# Varying a minibinder against a Thomasclavelia PepSY domain-containing protein

A phenylalanine sits in a loop of the target, a PepSY domain-containing protein from Thomasclavelia, and several side chains of an 84-residue minibinder gather around it. The binder's first helix also crosses the target's sheet, while a short binder strand pairs with the sheet's edge.

Target sequence: MKKILLITVVTSLIGVTGCSNKTIAEDKAKKIALNDAEVSEANITFTIQGKDQNGYHYLFEDDNYTYEYEIDIHDGTIENKEILVKEFSPLNDYDKIISSDEAKTISLNYFNFTESDISNLNIELDNDSSNIYYNISFTKDKHHYSINVEAVNGIPTNAKTTKSS

Starting binder: GLLGLVLTNGDQLHEVLKLSRVVRKVRQARNQALEKAYYDWRKGRISKKQLDKAFAKIEKKADKKREAAEKVLEDYVAEIKAAA

Every structure and every shift in binding described here is computed, not measured. Each step is compared with the parent, the best design up to that point, and all changes are to the binder.

## Step 1: L13→V + W41→Y

Against the parent, L13→V + W41→Y likely ties on binding. Both sit in the first helix. The shorter V13 keeps target G50 and H57 but lets go of K51, and Y41 gives up the tryptophan's contact with target Y94. These contacts seem dispensable, and the starting design remains the parent.

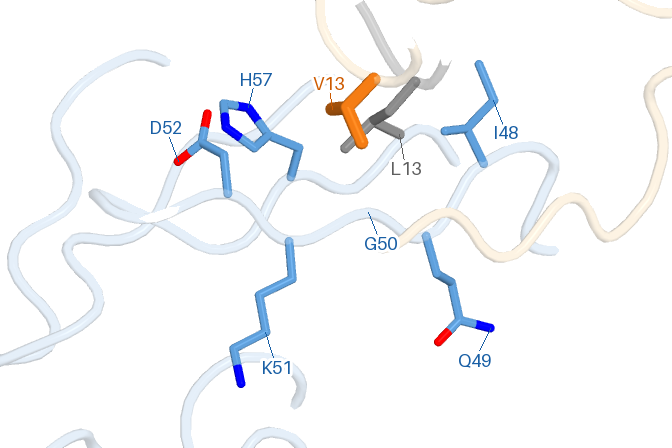
L13→V, with the old side chain gray, the new one orange, and target residues including G50, K51 and H57 blue. Here and below, any dashes link polar atoms that lie close in one sampled model; only those that persist from model to model count as bonds in the text.

## Step 2: L7→K + R42→A

With L7→K + R42→A, the binder's predicted hold on the target loosens. Helix position 42 trades target I132 for Y94, and strand position 7 loses its backbone hydrogen bond to target Q49. The binder shifts, and its G4 and L5 also come unpaired from the sheet, a plausible cause of the loss. Neither change is kept.

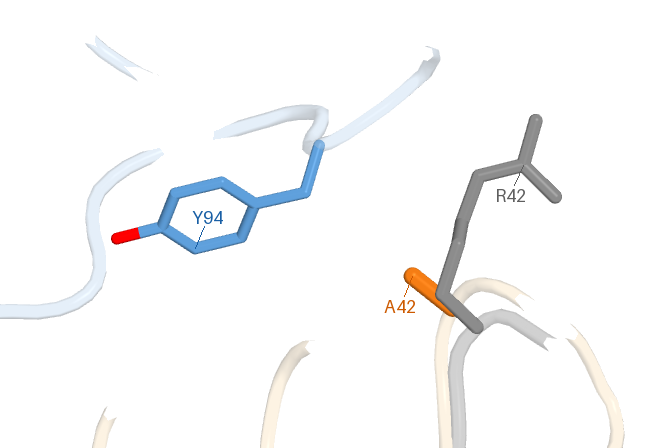
R42→A beside target Y94, with the old binder overlaid on the new pose.

## Step 3: Y38→F + Y39→L

With Y38→F + Y39→L in place, the binder appears in the model to match the parent, which stays. Both helix positions lose target Y94, but F38 still lies against target F88 and P90, and L39 against target S130. Neither tyrosine hydroxyl seems essential in this parent.

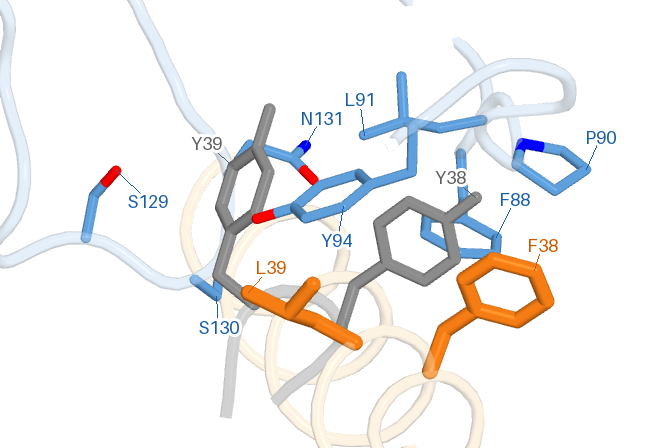
Y38→F + Y39→L near target F88, P90, Y94 and S130.

## Step 4: L3→I + R24→K + Y39→T

If we introduce L3→I + R24→K + Y39→T, we can expect looser binding. In mid-helix, K24 keeps the salt bridges to target E68 and E82 but exchanges target L59 and T66 for L84. Loop residue I3 leaves target T45, and T39 loses target Y94 while bonding to the backbone of target S130. Hydrogen bonds from binder G4 and R27 also disappear. Lysine may lack arginine's broad packing surface, though its effect is not isolated, and the parent stands.

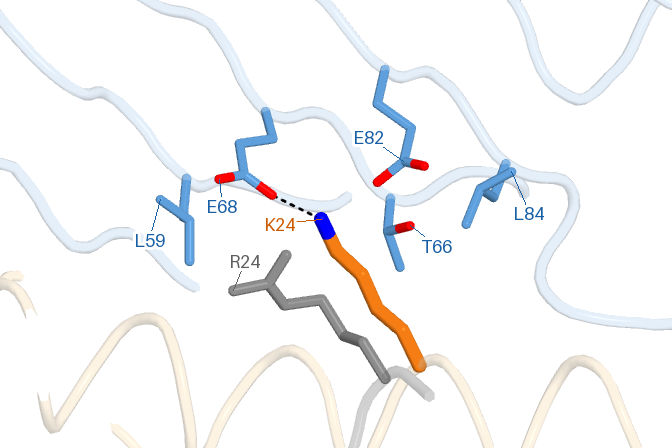
R24→K among target L59, T66, E68, E82 and L84.

## Step 5: R42→Y + F55→Y

Against the parent, R42→Y + F55→Y is predicted to win on binding. Y55, in the second helix, reaches target P90, where F55 had no lasting partner. Position 42 loses target I132, the binder repositions, and its Y38 leaves target F88. Aromatic rings pack well against proline, which may contribute, but either change could be responsible. Both carry forward.

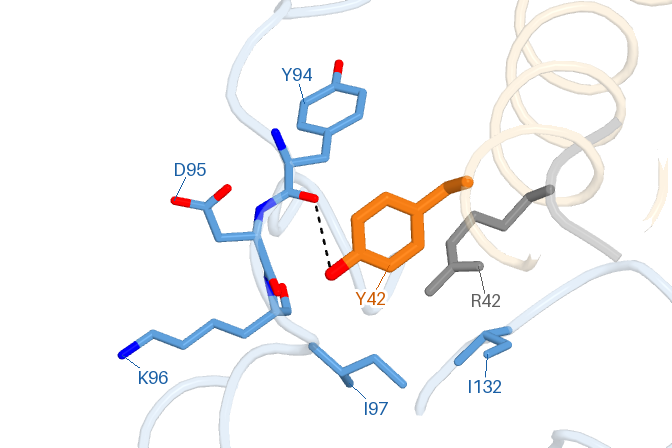
R42→Y with target Y94, D95, I97 and I132.

## Step 6: L3→K + E59→Y

With L3→K + E59→Y, the modelled hold tightens. L3 rests on target I48 in this parent, whereas K3 only grazes target F46 and T47. Position 59, in the second helix, has no stable target contact before or after, so the changed residues' own contacts do not explain the gain. It may be indirect: binder R30 and N31 now bond to the backbone of target K86, and binder Y39 meets target Y94. This variant becomes the parent.

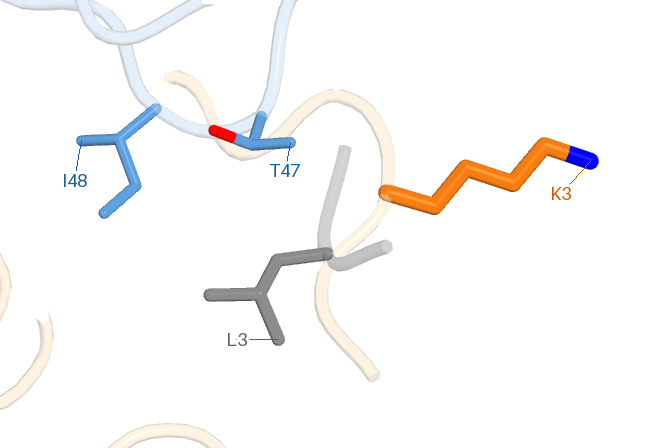
L3→K near target T47 and I48.

## Step 7: Y38→I + R45→K

With Y38→I + R45→K in place, the binder is predicted to fall far short of the parent. Y38 now spans target F88, P90 and Y94 and bonds to the backbone of target L91; I38 retains only Y94. Loop position 45 loses a faint contact with target S129. The binder moves, and its N31 loses hydrogen bonds to the target loop. A short, branched side chain probably cannot replace the ring, and the pair is dropped.

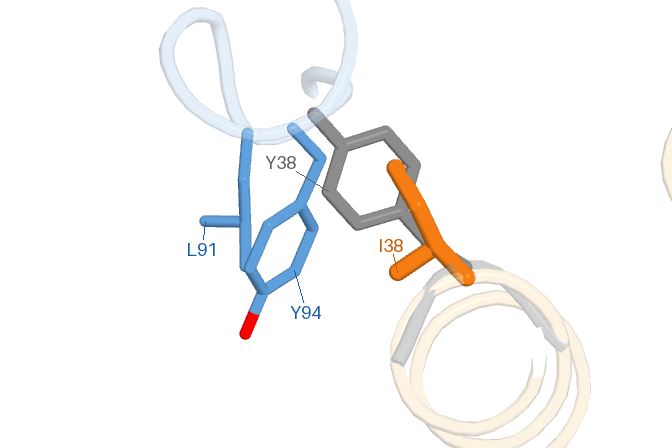
Y38→I near target L91 and Y94, with the old binder overlaid on the new pose.

## Step 8: L5→Q + V6→Q + Y38→W

If we introduce L5→Q + V6→Q + Y38→W, the prediction is looser binding. Strand position 5 loses its backbone bonds to target T47 and Q49, Q6 moves from target Q49 to E26 and G50, and binder L7 gains a bond to target K51. W38 still covers target F88 and P90 but loses Y94 and the hydrogen bond to L91. Altered strand pairing or the bulkier ring could be at fault, and nothing carries forward.

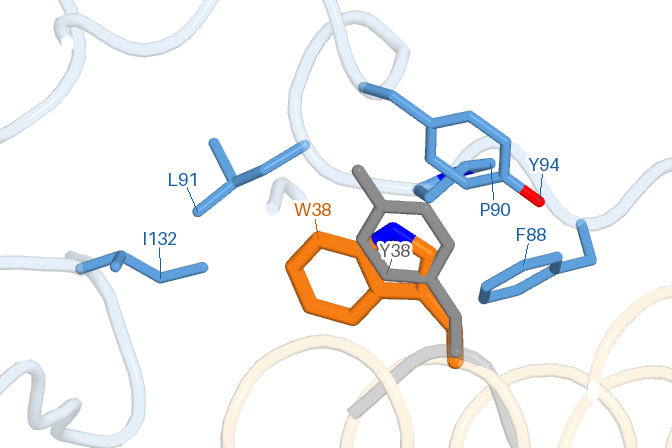
Y38→W among target F88, P90, L91, Y94 and I132, with the old binder superimposed.

## Step 9: L34→G + Y38→F + Y39→W

Against the parent, L34→G + Y38→F + Y39→W loses heavily on predicted binding and is set aside. G34 hardly reaches target F88, which leucine covered. In a shifted pose, F38 leaves target F88 and P90 for I97 and I132, while W39 moves to target L125, D126 and N127. Since F38 was tolerated in an earlier parent, suspicion falls on the large W39 and on glycine, which removes packing and tends to destabilize helices.

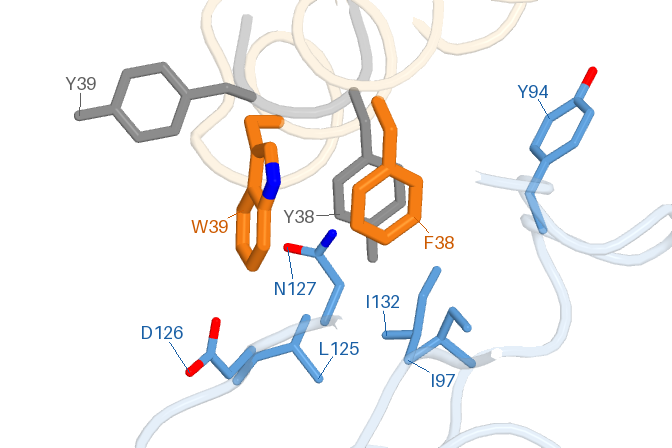
Y38→F + Y39→W near target Y94, I97, L125 and I132, with the old binder superimposed.

## Step 10: V6→G + E35→L

With V6→G + E35→L, the computed hold loosens. G6 loses most of valine's contact with target Q49. In the helix, L35 removes a negative charge near target E150 but trades target F88 for L125. Any electrostatic relief seems outweighed by lost packing or a more flexible strand, so the parent stays.

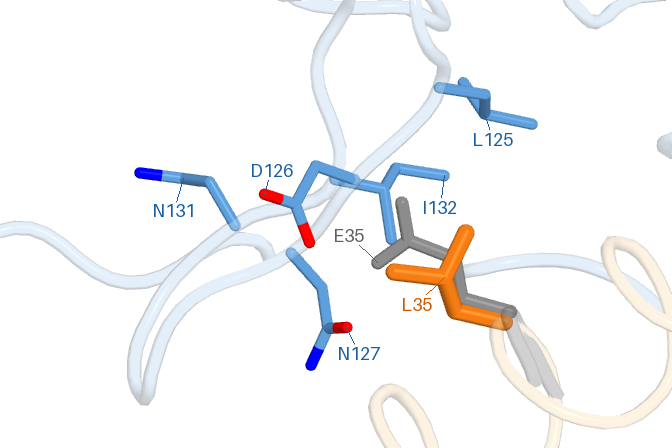
E35→L near target L125 and I132, with the old binder superimposed.

## Step 11: L34→Y + Y55→F

With L34→Y + Y55→F in place, the modelled binder underperforms the parent. Y34 still meets target F88, while position 55 loses its light touch on that residue. Binder N31 loses its bond to target K86, and binder E35 leaves target I132. The larger residue at 34 may fit less well, or the hydroxyl at 55 may matter. Neither change is kept.

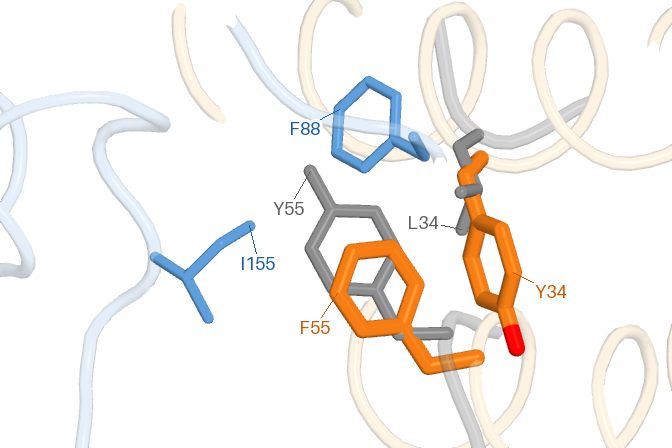
L34→Y + Y55→F with target F88 and I155, the old binder superimposed.

## Step 12: L7→Y + L17→F

If we introduce L7→Y + L17→F, we can expect weaker binding. Y7 keeps the backbone bond to target Q49 and adds contact with I48. Helix residue F17 extends beyond target I48 and H57 to Y58, L59 and E68. Yet binder R24 loses its salt bridge to target E82, and binder Y42 loses the bond it makes to target D95 in this parent. The extra contacts may reflect crowding, and the parent stands.

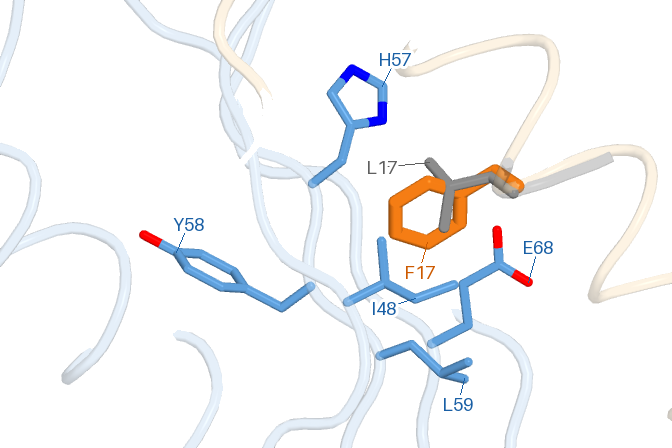
L17→F among target I48, H57, Y58, L59 and E68.

## Step 13: G4→N + K25→R + E74→Y

Against the parent, G4→N + K25→R + E74→Y wins on predicted binding. Loop residue N4 keeps the backbone bond to target F46 and adds a hydrogen bond to target Q49. In the first helix, R25 forms a salt bridge with target E82 that lysine did not sustain, while position 74 in the second helix still has no regular partner. The new polar contacts may outweigh those that binder N31, E35 and Y38 lose as the pose adjusts. All three changes carry forward.

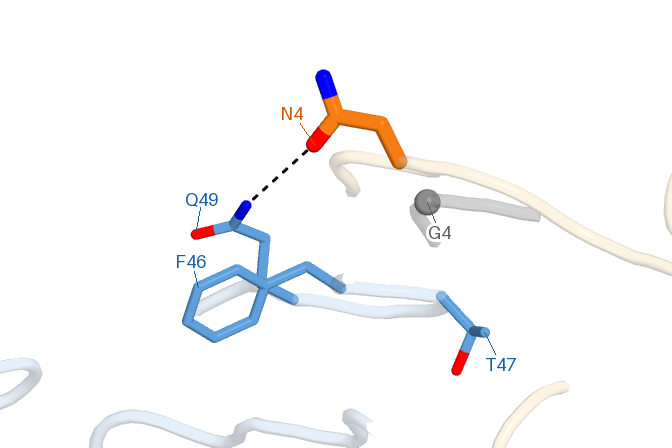
G4→N beside target F46, T47 and Q49.

## Step 14: N4→S + V16→M

With N4→S + V16→M, the predicted hold loosens sharply. S4 keeps the backbone bond to target F46 but loses the bond to Q49, and helix residue M16 lies on target I48 as valine did. The missing bond or methionine's extra length may contribute, but the contacts hardly explain so large a drop. The pair is discarded.

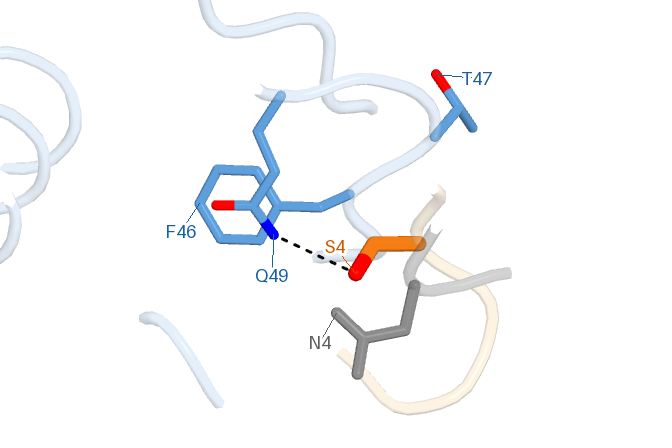
N4→S beside target F46, T47 and Q49.

## Step 15: R21→K + L34→R

With R21→K + L34→R in place, the binder is expected to trail the parent, which is retained. Helix residue K21 preserves the salt bridge to target E68, but R34 only brushes target E87, F88 and P90. The binder shifts, bringing its R25 near the like-charged target K160. Poorer hydrophobic packing and this repulsion are both plausible causes.

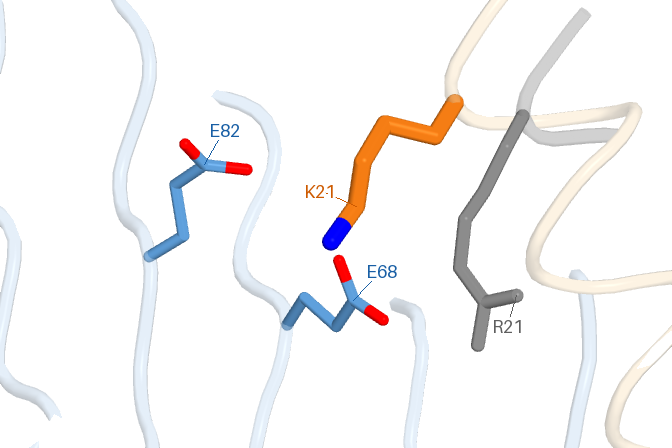
R21→K near target E68 and E82.

## What this target wants from a binder

The best design comes from step 13 and carries L3→K + G4→N + K25→R + R42→Y + F55→Y + E59→Y + E74→Y. It is predicted to bind far better than the start, and its interface is modelled with confidence.

Final binder: GLKNLVLTNGDQLHEVLKLSRVVRRVRQARNQALEKAYYDWYKGRISKKQLDKAYAKIYKKADKKREAAEKVLYDYVAEIKAAA

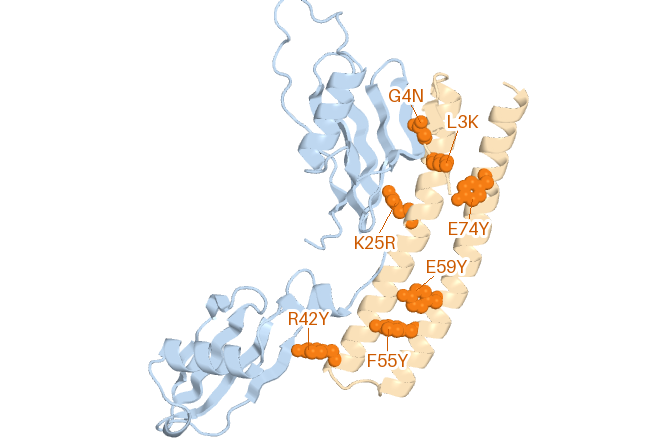
The final complex, with the target pale blue, the binder pale orange and side chains that differ from the start as orange spheres.

At the sheet's edge, the predictions favor an intact binder strand, L5, V6 and L7, paired with target T47 and Q49. Just before it, they favor an asparagine at position 4 that bonds to target F46 and Q49. Across the sheet, they favor modest aliphatic side chains at binder positions 13, 16 and 17, around target I48 and H57. Arginines at 21, 24 and 25 then face the acidic target E68 and E82.

Around target F88, the favored binder uses R30 and N31 to bond to the target backbone, with leucine at 34 and an aromatic ring at 38 for packing. That ring is tyrosine in the best design, whose Y42 settles against target I97 and L125. Binder K3, Y55, Y59 and Y74 arrive in winning combinations but have no steady target contact in the final model, so their roles are uncertain.

The predictions disfavor variants that disturb strand pairing, put glycine at 6 or 34, enlarge 16 or 17, shorten N4, replace L34 with tyrosine or arginine, swap R21 or R24 for lysine, or put isoleucine or tryptophan at 38. Because every step combines changes, each of these single-position preferences remains an inference.